# Designing a nanobody against an XRE family transcriptional regulator

The target was an XRE family transcriptional regulator from Enhydrobacter aerosaccus.

Target sequence: MDMRKLVGRNVRRIRLKKGLTQEKLVDISGFSQQYISGLEQGNRNPTVVTVYEIANALGVSHLDLLRPPKRR

Starting nanobody, numbered sequentially along the chain: QVQLVESGGGLVQPGGRLRLSCAASGFTSDPDVMQWYRQSPGTERELVAAIQLLSGFTDYGDSVKGRFTISRDNAKTTVYLEMNSLKPEDTATYYCSARVGLTKYWGRGTQVTVSS

Predicted starting complex, target first:
């Protein structure tokens, strides 16, 4: 399991569920467009604190960003 | 009452430098992030710099990377924008913002004009 891809997928999923563009998340969170785009693609390895900061910007728990994919 | 008060703007020659300050008061909880934006007439507001107050992580708009530095005081009530190697295209009104939870607060802005 690649945790970077897991976090990235959760950030994208939650952002889209809340009707936010990446540009709006950049505005809310204070992370750059390059950072947010790379995070969602699984190309960033965020610290635990950064995961918490992104979750706060999305209005969710950091636990929601660490949620594993559904079983198949 | 929450207030954000910018200061330090002015007229400066190309290649010069300025330091902007944003004093925050009236917050019942510390902001999660503080940011600098700028806007020139006829353009959309643009993010210049941000600092995450918990981690100290900083990030910048592409046009200012390497020239501007955002920082904060130890009490986390004032943030600064050090502006070096200023160019005419940096001319704008600079706004401070702070986010607490999902609520964003704005200052009134300070004018920076870069002209010979």
């Amino acid at each position: 399991m690649d945790m970077r891809k897991l976090v990235g997928r959760n950030v994208r999923r939650i952002r889209l569920k809340k009707g936010l563009t990446q540009e709006k998340l950049v505005d809310i969170s204070g992370f750059s467009q390059q950072y947010i785009s790379g995070l969602e693609q699984g190309n960033r390895n965020p610290t635990v604190v950064t995961v918490y900061e992104i979750a706060n910007a999305l209005g969710v728990s950091h636990l929601d960003l660490l949620r594993p994919p559904k079983r198949r | 009452q929450v207030q954000l008060v910018e200061s330090g703007g002015g007229l400066v020659q190309p290649g010069g430098r300025l330091r902007l300050s944003c004093a925050a008061s009236g917050f019942t909880s510390d902001p999660d992030v503080m940011q600098w934006y700028r806007q020139s007439p006829g353009t959309e507001r643009e993010l210049v710099a941000a600092i995450q107050l918990l981690s100290g992580f900083t990030d910048y708009g592409d046009s200012v990377k390497g020239r501007f530095t955002i920082s904060r005081d130890n009490a986390k009530t004032t943030v600064y924008l050090e502006m070096n190697s200023l160019k005419p295209e940096d001319t704008a009104t600079y706004y401070c913002s702070a986010r607490v939870g999902l609520t964003k607060y704005w200052g009134r802005g300070t004018q920076v004009t870069v002209s010979s």

All structures and binding outcomes described here were computed predictions, and none was measured in the laboratory.

## The CDR2 contacts and the CDR3 arginine

Round 1 made the binder mutation Gln52→Phe in CDR2, which scored far below the starting design. The glutamine had formed a hydrogen bond with the backbone of target Ser29 while lying against target Phe31 and Glu53. With phenylalanine, the nanobody could not be placed reliably. The ring could not supply that hydrogen bond and may also have been too bulky.

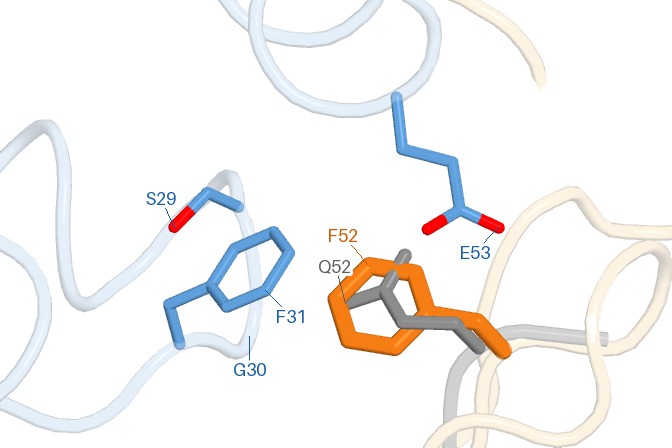
Gln52→Phe, with the old side chain in gray, the new one in orange, and target Ser29, Gly30, Phe31 and Glu53 in blue. These views use one predicted model apiece and draw its polar contacts as dashes; the text follows the consensus of the predictions, so the two can differ.

In round 2, Asp59→Phe, also in CDR2, scored far below the starting design. The aspartate had rested against target Ser32 and hydrogen-bonded to both its backbone and its side chain. The variant had no dependable binding geometry, possibly because there was little room for an aromatic ring beside this target loop.

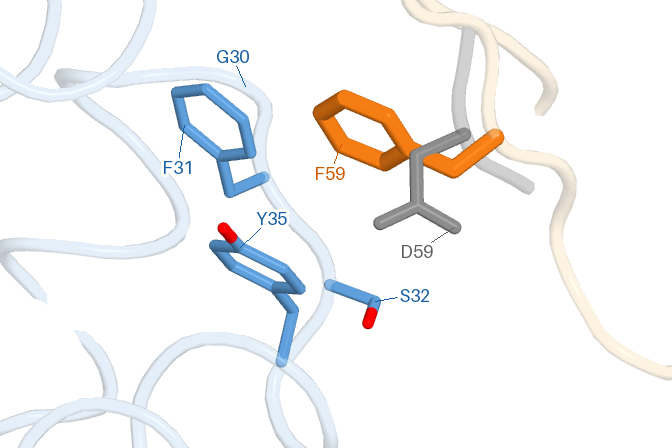
Asp59→Phe beside target Gly30, Phe31, Ser32 and Tyr35.

Round 3 moved to CDR3 with Arg99→Val and scored far below the start. The arginine had hydrogen-bonded to the backbone of target Ile28 and made contact with target Ile28 and Ala57. The variant's placement was uncertain, but a short, nonpolar valine presumably lacked both the reach and the donor group for this role.

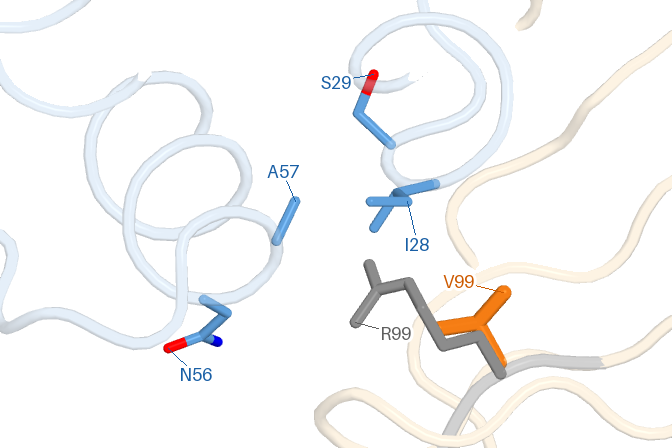
Arg99→Val, laid onto the earlier design's pose, with target Ile28, Ser29, Asn56 and Ala57.

Round 4 changed one residue in each CDR, Asp30→Ile/Gln52→Phe/Val100→Gln, and scored far below the starting design, which remained the incumbent. Binder Asp30 and Val100 had made no persistent contact with the target, and the variant yielded no trustworthy complex. Gln52→Phe had already been damaging alone and could have accounted for the result, leaving the other two mutations unresolved.

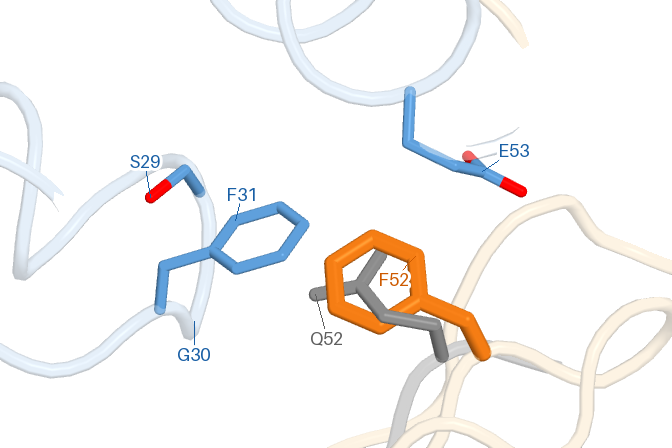
Gln52→Phe from round 4, among target Ser29, Gly30, Phe31 and Glu53.

Asp59→Ala, in round 5, scored far above the starting design and became the incumbent. Alanine gave up the hydrogen bonds to target Ser32 and sat against target Phe31 and Ser32. Elsewhere, binder Arg99 lost its packing against target Ile28 but kept its hydrogen bond there. A methyl group may have fitted this spot without the cost of stripping water from a carboxylate or making room for a ring. Hydrogen bonds in a model were thus no guarantee that a residue was the best choice.

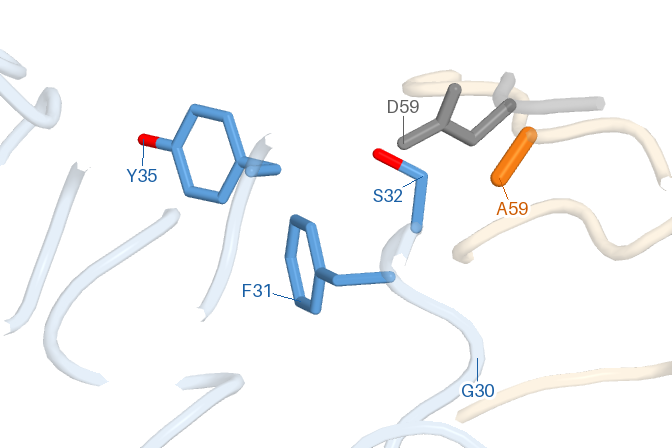
Asp59→Ala beside target Gly30, Phe31, Ser32 and Tyr35.

## The CDR loops along the target surface

Round 6 added Asp32→Tyr/Phe57→Leu/Gly101→Asp to the Ala59 design and scored far below it. In CDR1, Tyr32 made fuller contact with target Asn56 than the aspartate had. In CDR2, however, Leu57 only grazed target Phe31 and Thr50, whereas phenylalanine had lain against target Phe31 and Tyr35. In CDR3, Asp101 lost the glycine's faint contact with target Asn56, and binder Leu54 also parted from target Val49. Poorer coverage of the aromatic pair was a plausible cause, although no single mutation could be blamed.

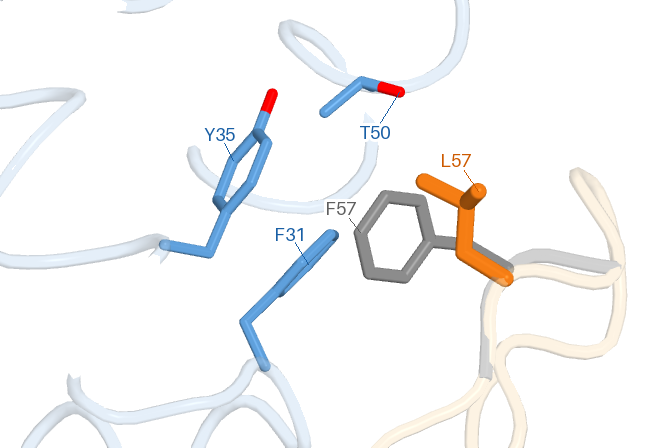
Phe57→Leu with target Phe31, Tyr35 and Thr50.

Round 7 repeated Gln52→Phe, now alongside Ala59, and it scored far below the incumbent. Once more, removing the amide that bonded to the backbone of target Ser29 left no reliable docking arrangement. The gain at binder position 59 had evidently not made the glutamine dispensable.

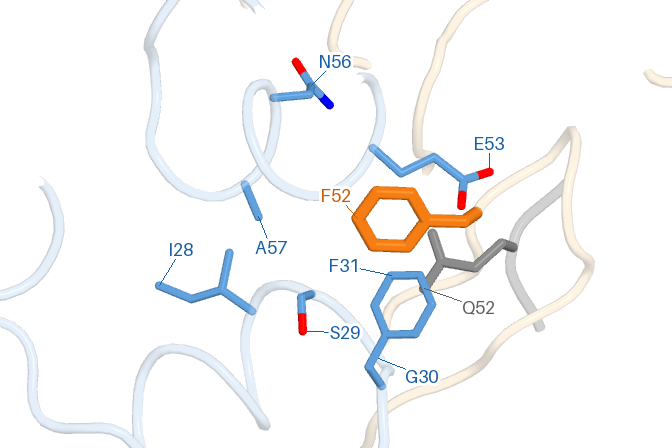
Gln52→Phe with target Ile28, Ser29, Gly30, Phe31, Glu53, Asn56 and Ala57.

In round 8, Val33→Leu/Ser55→Asp/Arg99→Lys scored far below the incumbent and left the binding mode uncertain. Val33 in CDR1 had only skimmed target Ile28, Ser29 and Gly30, but Ser55 in CDR2 had hydrogen-bonded to target Glu53 through both backbone and side chain. An aspartate there might have repelled the glutamate. Lysine kept the charge of Arg99, though perhaps not its bond to the backbone of target Ile28. These effects could not be separated.

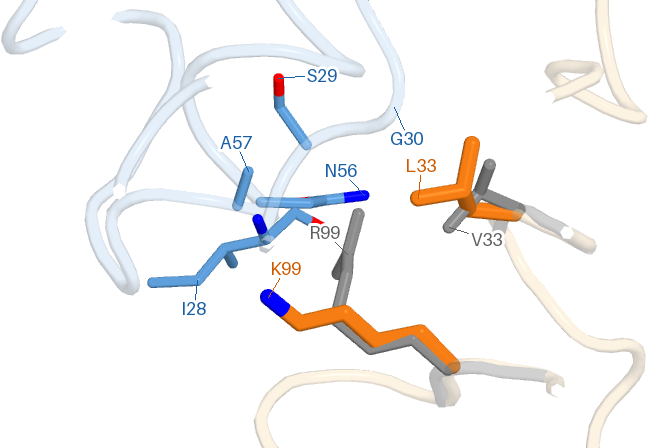
Arg99→Lys and Val33→Leu, laid onto the earlier design's pose, with target Ile28, Ser29, Gly30, Asn56 and Ala57.

The CDR3 mutation Leu102→Met, in round 9, scored about level with the incumbent and was not kept. Both side chains rested against target Gly59, suggesting that this contact did not distinguish between hydrophobic residues of similar size.

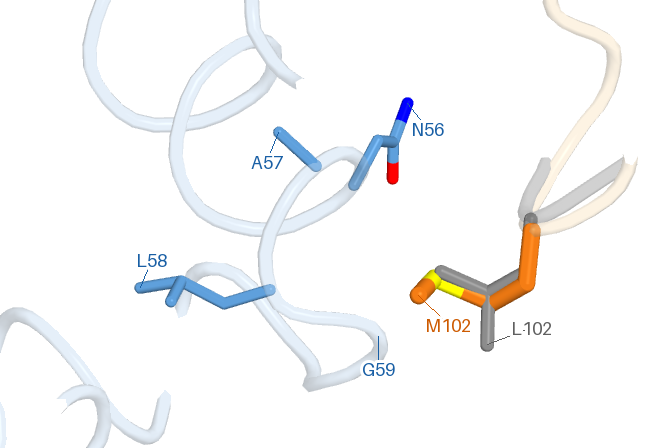
Leu102→Met near target Asn56, Ala57, Leu58 and Gly59.

Round 10 tested Gln52→Leu, which scored far below the incumbent. No credible complex emerged, even though leucine was close to glutamine in size. Taken with the phenylalanine results, this suggested that bulk was not the whole problem, and that the site beside target Phe31 and Glu53 needed a polar group to bond with the backbone of target Ser29.

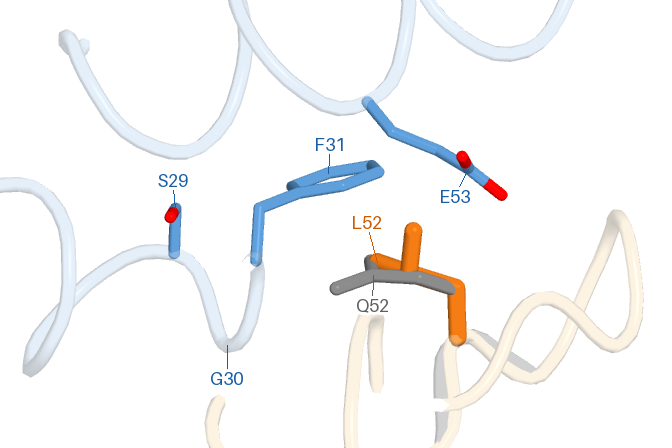
Gln52→Leu, laid onto the earlier design's pose, with target Ser29, Gly30, Phe31 and Glu53.

With Phe57→Lys, round 11 scored above the incumbent, and the mutation was carried forward with Ala59. Lysine lay against target Phe31 and Tyr35 just as phenylalanine had, so the contacts alone did not explain the gain. Its long methylene chain may have covered the rings while its charged tip stayed solvated or formed a cation–π interaction.

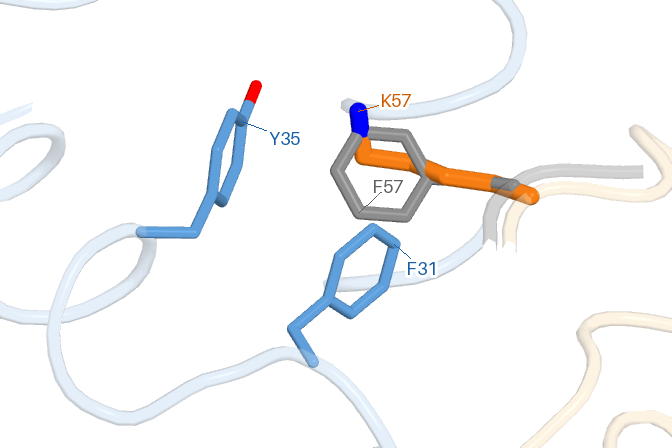
Phe57→Lys with target Phe31 and Tyr35.

## Around target Asp27 and Asn56

Round 12 introduced Gln35→Arg in CDR1 and scored far below the new incumbent. The glutamine had hydrogen-bonded to the backbone of target Asp27, and the variant could not be positioned with any certainty. Although a positive charge near an aspartate might seem attractive, the larger arginine may not have fitted into the space against the target backbone.

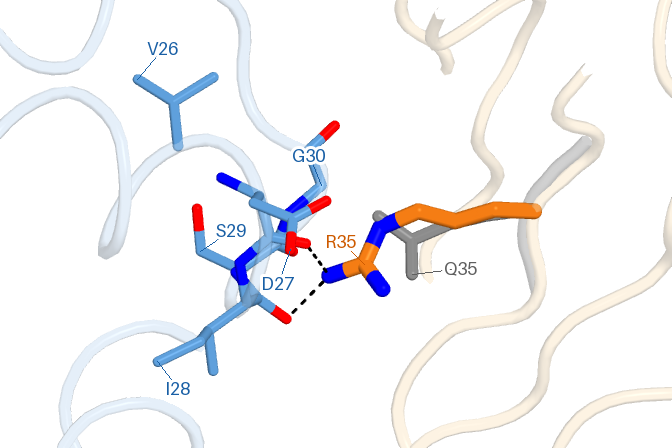
Gln35→Arg with target Val26, Asp27, Ile28, Ser29 and Gly30.

Asp32→Glu/Leu54→Gln/Leu102→Asn followed in round 13, scoring far below the incumbent with no well-defined complex. Binder Asp32 had only brushed target Asn56, while Leu54 in CDR2 had covered target Val49 and Tyr52, and Leu102 had met target Gly59. Making both leucines polar may have removed useful hydrophobic contact, but the combination did not reveal which mutation mattered.

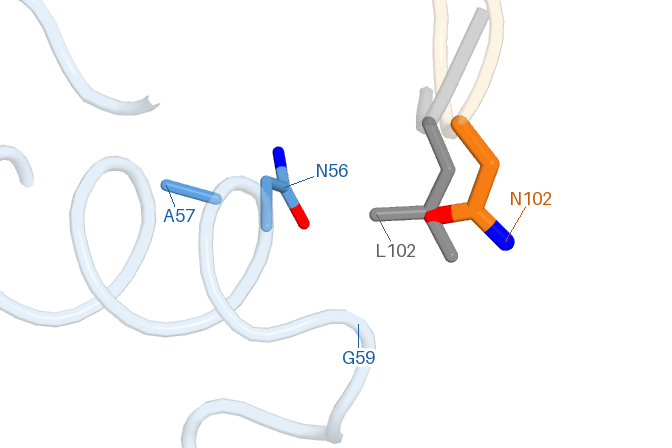
Leu102→Asn, laid onto the earlier design's pose, with target Asn56, Ala57 and Gly59.

Round 14 combined Asp32→Val/Gln35→Leu/Leu102→Gln and scored above the incumbent, so all three mutations were kept. Val32 settled against target Asn56, whereas Leu35 lost the hydrogen bond to the backbone of target Asp27 and made only glancing contact with that residue and target Gly30. Gln102 stayed against target Gly59 and added hydrogen bonds to the backbones of target Asn56 and Ala57, near the end of a helix, where carbonyl groups are often free to accept them.

Other binder residues adjusted too. Arg99 gained a hydrogen bond to target Asn56, Lys104 recovered one to the backbone of target Asp27 that the starting design had shown, and Leu54 exchanged contact with target Val49 for target Glu53. The new interactions probably outweighed the losses, but the credit belonged to the three mutations as a set.

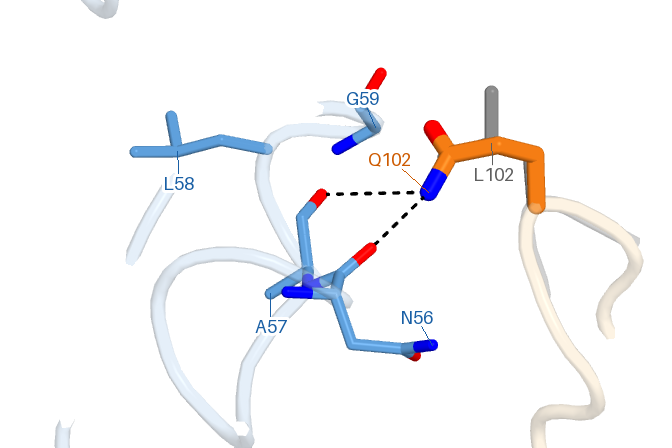
Leu102→Gln near target Asn56, Ala57, Leu58 and Gly59.

## Around target Glu53 and Ile28

In round 15, Leu54→Gly scored far below the incumbent from round 14. Leucine had leaned on target Tyr52 and Glu53, whereas glycine offered only a backbone hydrogen bond to Glu53. That bond apparently did not repay the lost nonpolar contact, and glycine may also have made CDR2 more flexible.

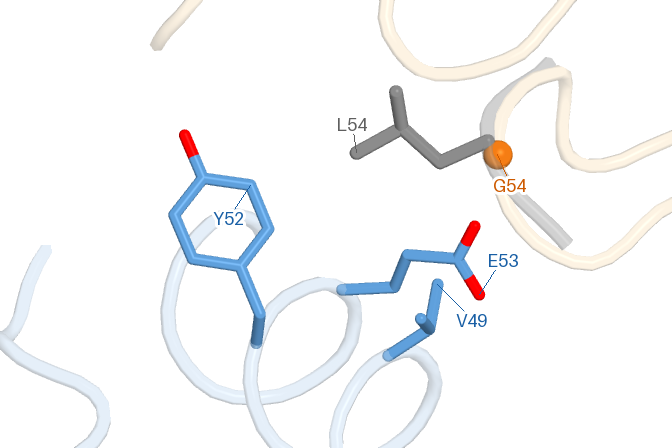
Leu54→Gly with target Val49, Tyr52 and Glu53.

Round 16, Arg99→Ser, also scored far below the incumbent. Arginine had linked two target helices, bonding to the Ile28 backbone and to Asn56 while lying against Ala57, but serine made no lasting contact. Target Asp27 also lost its side-chain hydrogen bond with binder Tyr37, and both its salt bridge and its backbone hydrogen bond with binder Lys104. A new bond from Lys104 to the backbone of target Ile28, and new contact between binder Leu47 and target Asp27, evidently did not compensate.

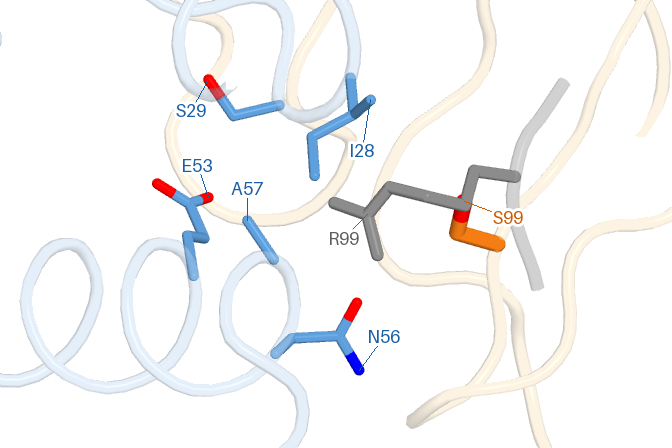
Arg99→Ser with target Ile28, Ser29, Glu53, Asn56 and Ala57.

Arg99→Asn came in round 17 and scored far below the incumbent. Asparagine preserved the hydrogen bond to the backbone of target Ile28 but not the contacts with target Asn56 and Ala57, and binder Lys104 again lost both its links to target Asp27. The bond to Ile28 therefore seemed to be only part of the arginine's contribution.

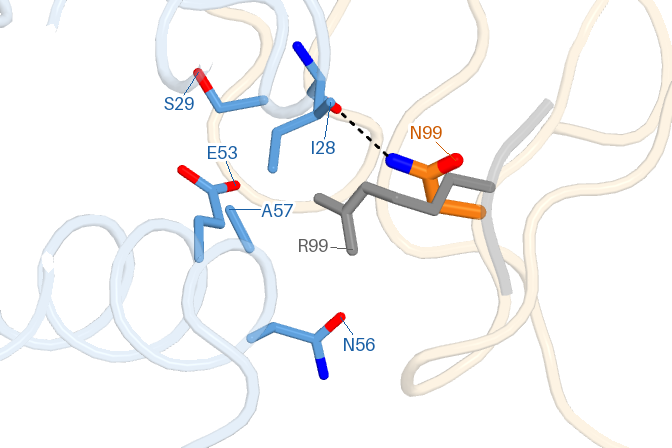
Arg99→Asn with target Ile28, Ser29, Glu53, Asn56 and Ala57.

Round 18 made Ser55→Pro/Ala59→Ser/Gly101→Ile, a combination that scored far below the incumbent. Proline, having neither a backbone NH nor a hydroxyl, lost the serine's hydrogen bonds to target Glu53 and found no stable partner. The nanobody docked differently, with Ser59 against target Asp27 instead of Phe31 and Ser32, and Ile101 against target Tyr35 instead of near Asn56. Loss of the Glu53 bonds may have allowed the shift, though none of these mutations was tested alone.

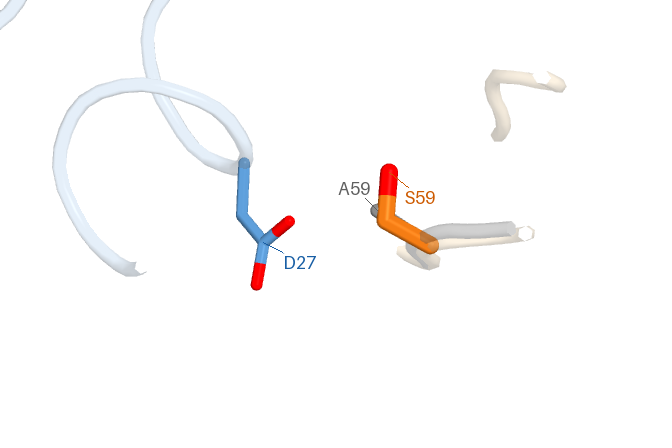
Ala59→Ser with target Asp27, the old binder laid onto the new pose.

In round 19, Arg99→Val scored far below the incumbent, as it had below the starting design. Valine held none of the arginine's contacts. Binder Tyr37 lost its hydrogen bond to the side chain of target Asp27, Lys104 lost its bond to that residue's backbone, and Leu54 lost contact with target Glu53. As with serine and asparagine, the losses spread beyond the mutated site, suggesting that arginine helped keep the wider interface aligned.

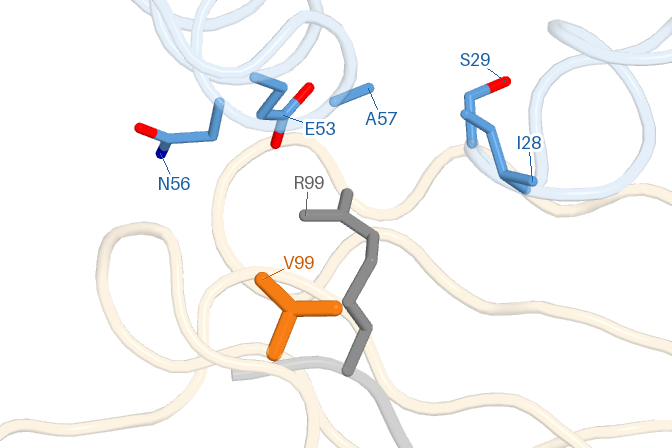
Arg99→Val with target Ile28, Ser29, Glu53, Asn56 and Ala57.

## The interface as a whole

The best design was the incumbent from round 14, which carried Asp32→Val/Gln35→Leu/Phe57→Lys/Asp59→Ala/Leu102→Gln. It scored far above the starting design, and its interface was predicted with confidence.

Final sequence: QVQLVESGGGLVQPGGRLRLSCAASGFTSDPVVMLWYRQSPGTERELVAAIQLLSGKTAYGDSVKGRFTISRDNAKTTVYLEMNSLKPEDTATYYCSARVGQTKYWGRGTQVTVSS

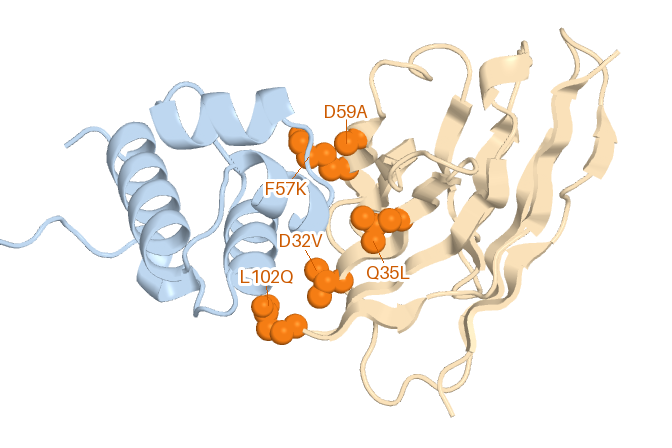
The whole final complex, with the target in pale blue, the binder in pale orange, and the side chains that differ from the start as orange spheres.

Against this target, the predictions favored polar side chains that could reach its exposed backbone. Binder Gln52 supplied an amide for target Ser29, and binder Arg99 supplied the length and donor groups to join target Ile28 and Asn56. Every replacement tried at either position scored far below its incumbent. Binder Ser55 held target Glu53, although it was only mutated in combinations. Framework Tyr37 and CDR3 Lys104 engaged target Asp27, but their importance rested on modelled contacts alone.

Around this network, the predictions favored a small alanine at binder position 59 against target Phe31 and Ser32, a long lysine at 57 against target Phe31 and Tyr35, and a hydrophobic leucine at 54 against target Tyr52. Binder Val32, Leu35 and Gln102 were favored as a group. The substitutions they disfavored were hydrophobic residues at binder position 52, shorter side chains at 99, phenylalanine at 59, arginine at 35 and glycine at 54.